Mutational analysis of a nanobody modelled against Shewanella Blc

The chosen site on Blc, an outer membrane lipoprotein from Shewanella, posed two chemical problems at once. A strand running from E77 to K84 offered backbone hydrogen bonds amid largely polar side chains, whereas the neighbouring loops displayed the aromatic rings of F46, F100, F101 and F104. A binder had to satisfy the polar groups of the strand while covering the hydrophobic surface beside it.

Target sequence: MKKFVVLLALWILTGCAGKPMPVIQDFDLDNYLGTWYEIARIDNRFERGLTEVTAQYRRQGDAVQVINRGFSAQSGEWQQAIGKARFVASANEGRLEVSFFGPFYGNYQILAATKSNDGRYRTALVAGNDLDYLWLLSRQRSLPDDELNLFKEKIRALGIQPDDLVWLTHSPAL

Starting nanobody sequence: QVQLQESGGGLVQAGGSLRLSCAASGNDFITTVEGWYRQAPGKEREFVAAIFLGGIAPYADSVKGRFTISRDNAKNTVYLQMNSLKPEDTAVYYCASHSGDYWGQGTQVTVSS

Predicted structure:
Amino acid sequence: MKKFVVLLALWILTGCAGKPMPVIQDFDLDNYLGTWYEIARIDNRFERGLTEVTAQYRRQGDAVQVINRGFSAQSGEWQQAIGKARFVASANEGRLEVSFFGPFYGNYQILAATKSNDGRYRTALVAGNDLDYLWLLSRQRSLPDDELNLFKEKIRALGIQPDDLVWLTHSPAL
Amino acid sequence: QVQLQESGGGLVQAGGSLRLSCAASGNDFITTVEGWYRQAPGKEREFVAAIFLGGIAPYADSVKGRFTISRDNAKNTVYLQMNSLKPEDTAVYYCASHSGDYWGQGTQVTVSS
Repeated sequence: MKKFVVLLALWILTGCAGKPMPVIQDFDLDNYLGTWYEIARIDNRFERGLTEVTAQYRRQGDAVQVINRGFSAQSGEWQQAIGKARFVASANEGRLEVSFFGPFYGNYQILAATKSNDGRYRTALVAGNDLDYLWLLSRQRSLPDDELNLFKEKIRALGIQPDDLVWLTHSPAL
Repeated sequence: QVQLQESGGGLVQAGGSLRLSCAASGNDFITTVEGWYRQAPGKEREFVAAIFLGGIAPYADSVKGRFTISRDNAKNTVYLQMNSLKPEDTAVYYCASHSGDYWGQGTQVTVSS
């Protein structure tokens, strides 16, 4: 276990791509754009202590603008990161990479997603370079119990206990 | 819109030091990543250093060990401490944020031999 973690860390430091995971197929970017609420995460140093976390994806030429926001109760202030995403290979699969500054990027792998009746994606399970980075995203501030249970089972199938995630509560719309 | 203002450039002899400052204004949010690029005459703009909230501060290989980036959140200001300067460090230095989408006007650093 420790040997694999060290190898992954060295791989990230050299700028190598993460290990590919199975991602959603027949991906439709236009139906993925817009605002997403972070329902749960594996905690990471970029988001530690943040609540009210959202991501917004906008088409920007051949790329996707990424706007991540979160509230820090510790500082009492909103934080923002703006980056750019692009497809790694094909726009027909949910495998992208995101950069927030310079030549540094991380993988964005959409492992599972559901759609609403209008064809827009509604809930998505996303991994980073590997399963040390995992997000459950939704168009809604909270999930109905049946969809919540569905995605908890998908998380367990990855070898992750849902209780080990940070689960967020979002304030009502104003 | 975010406005970035660099200062601290100038002429310095090789082996000397300079401290660049980048003040940010016009943003309702704390920017979680800011950094520096530089451009020498006839060359493409290149990455120098960045600082992320959470303490990660990557550097270009050419400046690692000589330059130190830091951030003062109370002043909304990012600093680049440049030590052991070489003539090869001569460039216009740009403060940047958001994947380099927002740039300052630049500050000239000239290192004489």

All structures and binding effects described here were predicted by evaluating computer-built interfaces, and none was measured. Residues are numbered sequentially along each chain, without an antibody numbering scheme.

In the starting model, the nanobody's CDR1 paired with the strand through backbone hydrogen bonds from I30 and T32. Its V33, Y37, F47, A50 and A96 gathered around target F101, CDR2 reached target R45 and F46, and CDR3 met target I82 and K84. Each candidate was made from, and compared with, the best design so far, termed the reference. All mutations were in the nanobody.

(1) The first candidate combined N27->F, I30->L and E34->Y in CDR1 with D101->L in CDR3. I30 had rested on target E77 while its backbone bonded to W78 and Q80, and D101 had formed a salt bridge with target K84. N27 and E34 had only grazed target Q80 and F101, respectively. Predicted binding was essentially unchanged, and the starting design remained the reference. L30 kept the backbone bonds but left E77, and neither new aromatic ring found a substantial contact. L101 exchanged the salt bridge for packing on target I82, while nanobody T32 and H98 gained contacts along the strand. Gains and losses may have cancelled.

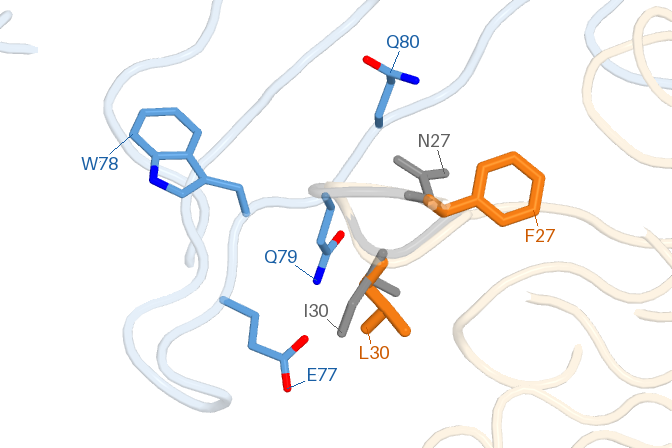
I30->L and N27->F beside target E77 to Q80, with old side chains in gray, new ones in orange and target residues in blue. Only one of the repeated predictions is pictured each time, with dashes for its possible hydrogen bonds; some don't hold up in repeat predictions, and the text doesn't count them.

(2) I30->L was next joined by E34->K, I56->S and S99->H. Besides the CDR1 contacts already described, these affected I56 of CDR2, which lay against target R45 and F46, and S99 of CDR3, which lightly touched the target around I82 and F100. The set was predicted to be deleterious and was discarded. No reliable pose emerged, so the cause could not be traced, although serine would offer F46 less hydrophobic cover than isoleucine.

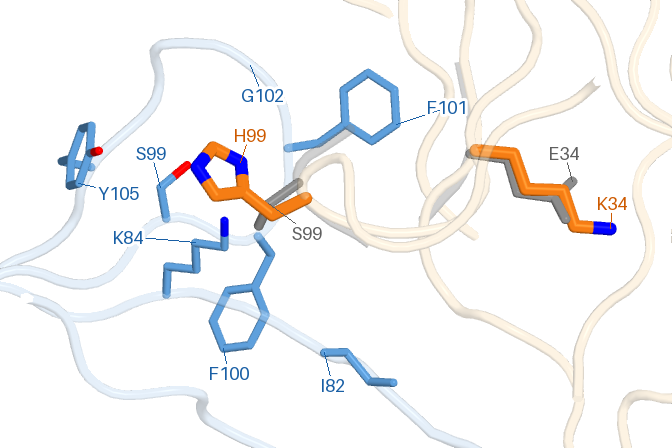
S99->H and E34->K near target I82, K84, S99, F100 and F101.

(3) This candidate carried F29->V, I30->F, P58->L and D101->I. F29 had packed against target R69, W78 and Q80, and P58 of CDR2 against target F104, while I30 and D101 held their contacts with the strand. The modelled interaction got weaker, and the reference stood. The complex could not be placed with confidence. Valine may have been too small to span the surface covered by F29, but that mutation was not tested alone.

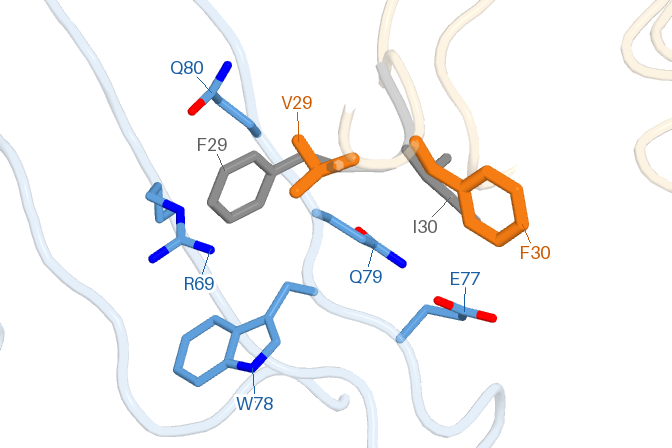
I30->F and F29->V with target R69 and E77 to Q80.

(4) F29->Y, I30->F, E34->Y and A50->I altered the two CDR1 residues lying on the strand, the peripheral E34, and a small CDR2 residue that packed on target F101. The candidate was far inferior by the score and was rejected. Without a dependable model, the explanation remained conjecture: isoleucine may have crowded F101, or phenylalanine at position 30 may have disturbed strand pairing.

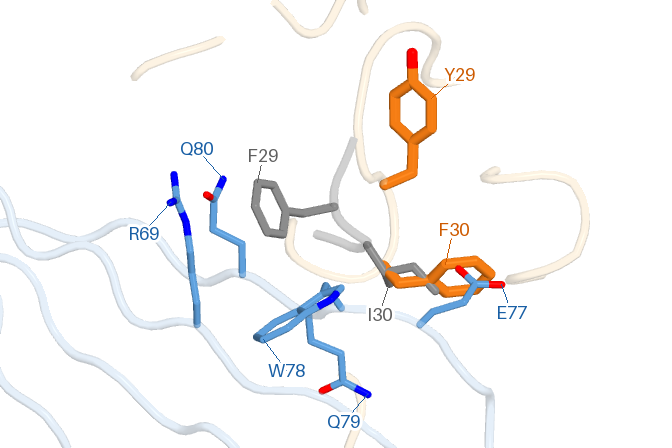
I30->F and F29->Y, laid onto the earlier design's pose, with target R69 and E77 to Q80.

(5) N27->D, I30->L, T32->M and F52->I were then combined. T32 had packed on target Q79 and hydrogen-bonded to the backbone of Q80, and F52 of CDR2 had lain against target F46. N27 and I30 still had their starting contacts. These mutations were expected to reduce affinity and were not kept. The pose was uncertain, but losing a strand-favoring, beta-branched residue at 32 or the aromatic ring at 52 could have contributed.

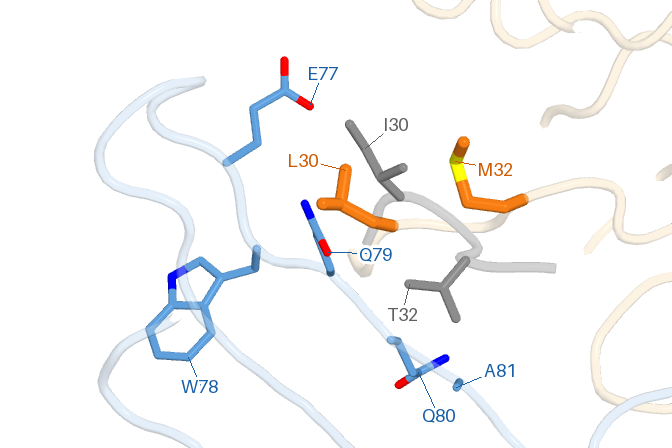
I30->L and T32->M, laid onto the earlier design's pose, beside target E77 to A81.

(6) I30->L, F52->M and L53->I replaced residues that packed on target E77, F46 and Q79, respectively. Predicted binding was reduced, leaving the reference in place, and no trustworthy pose was obtained. Since I30->L had been tolerated in the first candidate, suspicion fell more on the CDR2 mutations, where preserving hydrophobicity may not have made up for altered shape.

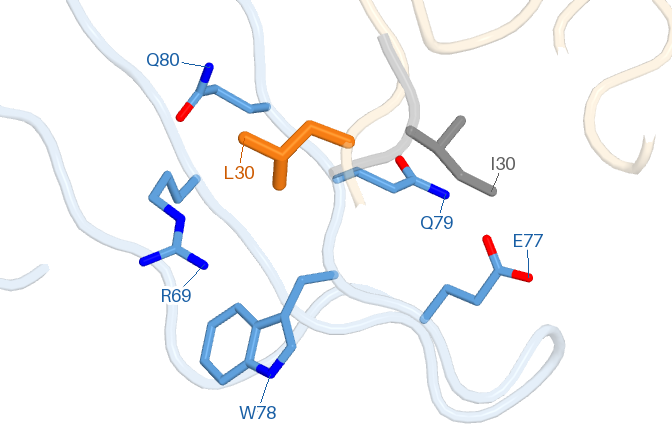
I30->L with target R69 and E77 to Q80.

(7) The single mutation G54->N added a side chain to a CDR2 position that had scarcely reached target R45. It was predicted to be beneficial, and this candidate became the reference. N54 formed a hydrogen bond to the backbone of R45. Asparagine can adopt some of the loop conformations usually reserved for glycine, so it probably supplied this bond at little structural cost.

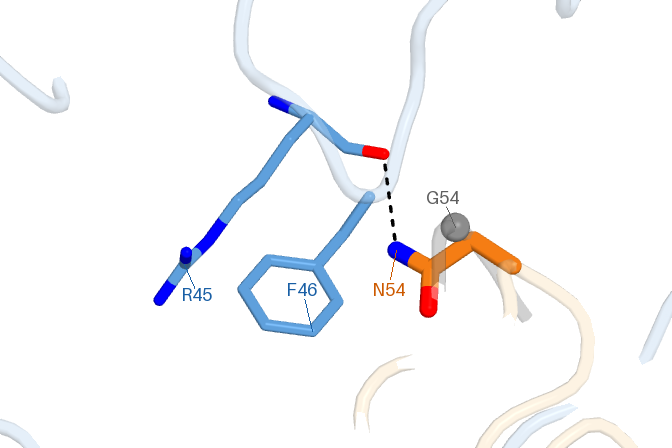
G54->N beside target R45 and F46.

(8) T31->Q in CDR1 was paired with H98->G in CDR3. T31 had made only marginal contact with target Q80, whereas H98 had packed on target I82. The modelled interaction got stronger, and both mutations were carried forward. Q31 hydrogen-bonded to Q80. G98 made little contact itself, but nanobody S99 now paired its backbone with target I82 and packed on G83, giving up a bond to target S99. Nanobody D101 traded its salt bridge with K84 for a hydrogen bond to target Q65. Removing the histidine may have let CDR3 settle against the strand, although the two mutations were not separated.

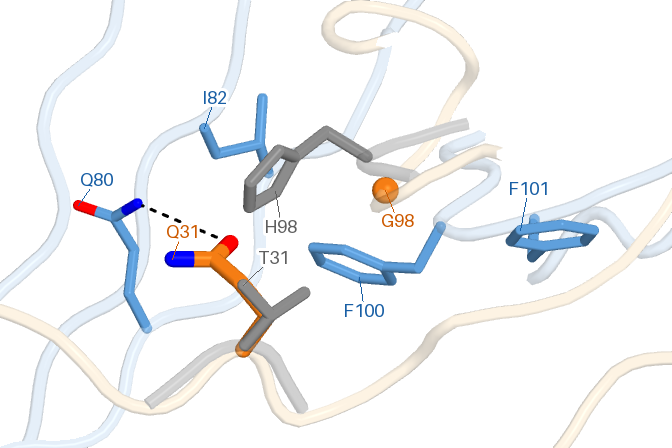
H98->G and T31->Q with target Q80, I82, F100 and F101.

(9) The next candidate contained I30->V, G98->T and S99->Y. I30 still paired with the strand, G98 skimmed target I82, F100 and F101, and nanobody S99 made backbone bonds to target I82 and F100 while packing on G83 and F100. Predicted binding was greatly reduced, and the mutations were dropped. No credible pose was found. Enlarging adjacent residues in such a closely fitted part of CDR3 plausibly caused crowding, though a cost from V30 could not be excluded.

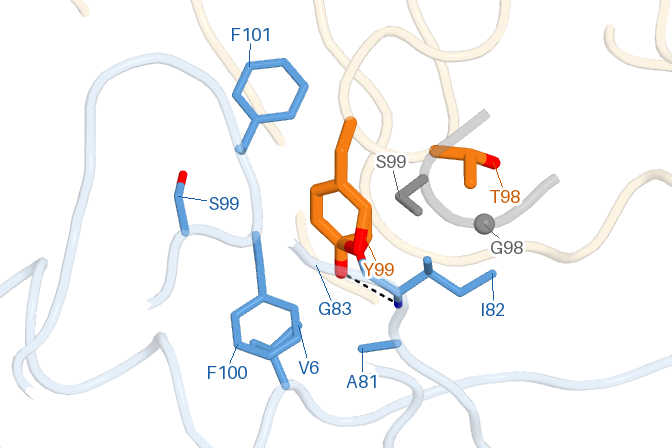
S99->Y and G98->T near target I82, G83, S99, F100 and F101.

(10) Q31->P replaced the CDR1 glutamine that hydrogen-bonded to target Q80. It was predicted to be strongly deleterious, so Q31 was retained. The model gave no settled pose. Loss of the side-chain bond seemed an insufficient explanation, because the original threonine had also lacked it. More likely, proline, with its constrained ring and missing amide hydrogen, distorted the backbone between strand-pairing residues 30 and 32.

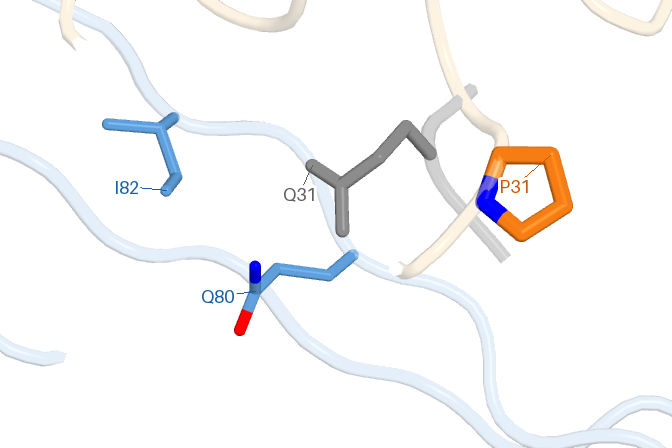
Q31->P, laid onto the earlier design's pose, with target Q80 and I82.

(11) T32->V, E34->R, I56->V and S99->N spanned all three CDRs. T32 had engaged target Q79 and Q80, E34 had brushed target F101, I56 had covered target R45 and F46, and nanobody S99 had bonded to target I82 and F100. The combination was expected to enhance affinity and became the reference. V32, beta-branched like threonine, preserved backbone pairing with Q80 and packed on Q80 and A81. N99 bonded to the backbone of target S99 and packed on F100, in place of the serine's backbone pairing. R34 remained peripheral, and V56 had no persistent contact. With contacts lost as well as gained, the source of the improvement was unclear.

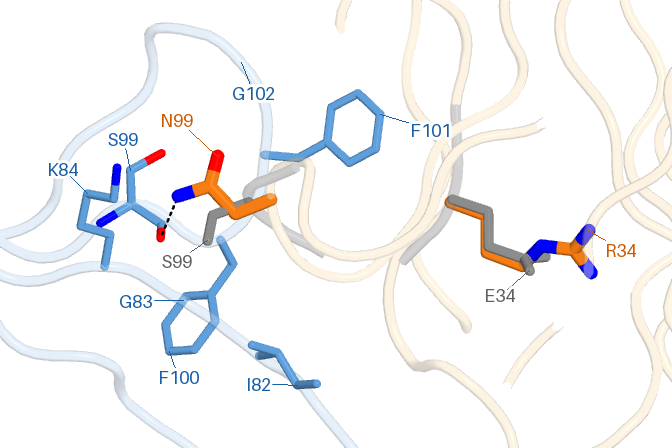
S99->N and E34->R near target I82 to K84 and S99 to G102.

(12) F52->Y, P58->L and D101->V changed the residues lying on target F46, F104 and I82, respectively, with D101 also bonding to target Q65. This candidate was superior by the score and replaced the reference. Y52, L58 and V101 kept those packing partners, although the Q65 bond was lost. In CDR2, N54 regained its bond to the R45 backbone, which had lapsed, and V56 reached F46. Nanobody N99 shifted from F100 to I82, while V33 left F100 and Y102 left I82. Better cover of the aromatic loops and a nonpolar neighbour for I82 were plausible contributors, but none was isolated.

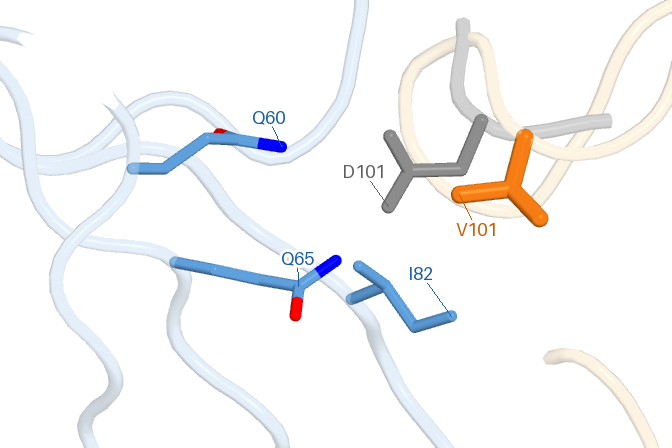
D101->V with target Q60, Q65 and I82.

(13) N99->R was introduced where the CDR3 asparagine packed on target I82 and G83 and bonded to the backbone of target S99. The modelled interaction got much weaker, and N99 was kept. Although no reliable pose showed why, the long, charged arginine probably could not fit so near the target backbone. This reading agreed with the other variants at 99, since serine and asparagine were accommodated, whereas histidine and tyrosine appeared only in inferior candidates.

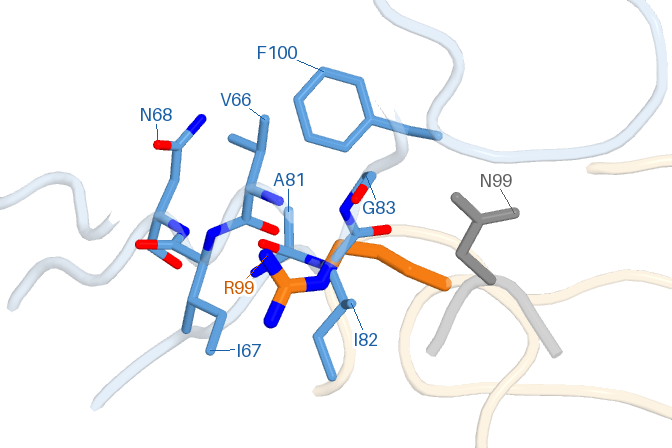
N99->R, laid onto the earlier design's pose, near target I82, G83 and F100.

(14) Y52->M and N54->L replaced two CDR2 residues that packed on target F46, with N54 also bonding to the R45 backbone. The pair was predicted to be deleterious and was not adopted. M52 left F46 for target L7, and L54 packed on R45 and F46 but could not make the side-chain hydrogen bond. Nanobody V56 and A96 lost contact with F46 and F101, respectively, while N99 regained F100. The new nonpolar contacts apparently did not repay the loss of the ring and the bond.

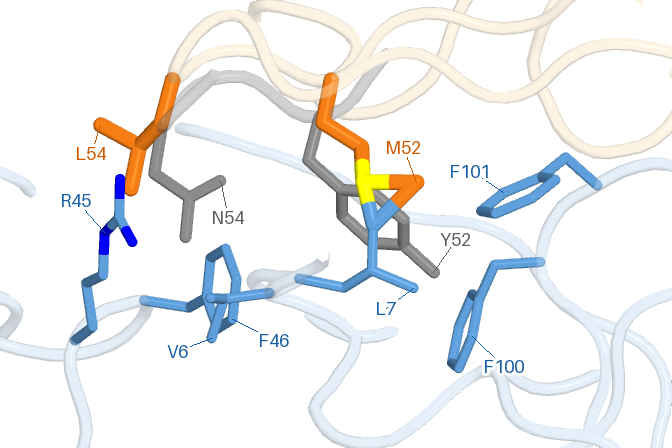
Y52->M and N54->L with target L7, R45, F46, F100 and F101.

(15) D28->Y exchanged an acidic CDR1 residue, in glancing contact with target W78, for an aromatic one. The mutation was predicted to be neutral, and the reference was retained. Y28 likewise hardly reached W78, suggesting that this position lay too far out for its chemistry to matter much.

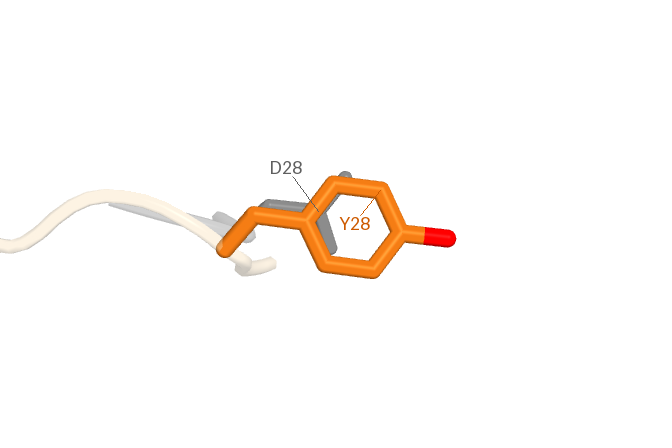
D28->Y, with no target residue close enough to be drawn.

The best design overall was candidate 12, which was far superior to the start by the score and had a confidently modelled interface. It carried T31->Q, T32->V, E34->R, F52->Y, G54->N, I56->V, P58->L, H98->G, S99->N and D101->V.

Final nanobody sequence: QVQLQESGGGLVQAGGSLRLSCAASGNDFIQVVRGWYRQAPGKEREFVAAIYLNGVALYADSVKGRFTISRDNAKNTVYLQMNSLKPEDTAVYYCASGNGVYWGQGTQVTVSS

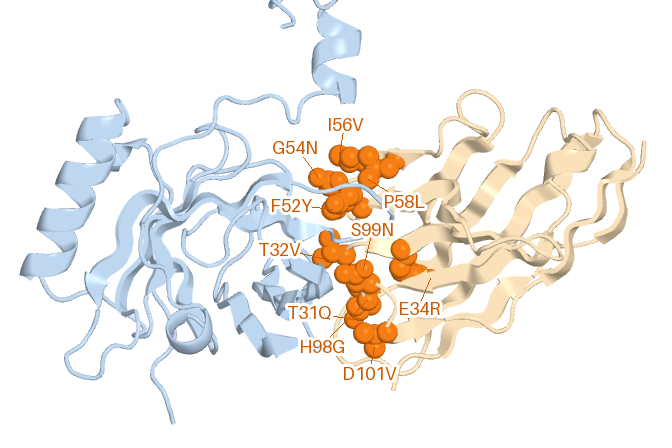
The whole final complex, with the target in pale blue, the nanobody in pale orange and side chains that differ from the start as orange spheres.

Taken together, the predictions favored a binder that paired with target W78 and Q80 through the backbone of positions 30 and 32, with beta-branched residues there and F29 covering R69, W78 and Q80. Target F101 was enclosed by nanobody V33, Y37, F47, A50 and A96, none of which changed, and F104 was met by F47 and L58. At target R45 and F46, the favored arrangement was an aromatic ring at 52 and a compact hydrogen-bonding side chain at 54. Near target I82 and G83, it was glycine at 98, a small polar residue at 99 and valine at 101, with the salt bridge to K84 dispensable. Many of these preferences rested on combined mutations. The clearest things to avoid were proline at 31 and arginine at 99, and more tentatively other bulky residues at 99 or loss of the ring at 52. Aromatic residues at the peripheral positions 27, 28 and 34 brought no evident predicted gain.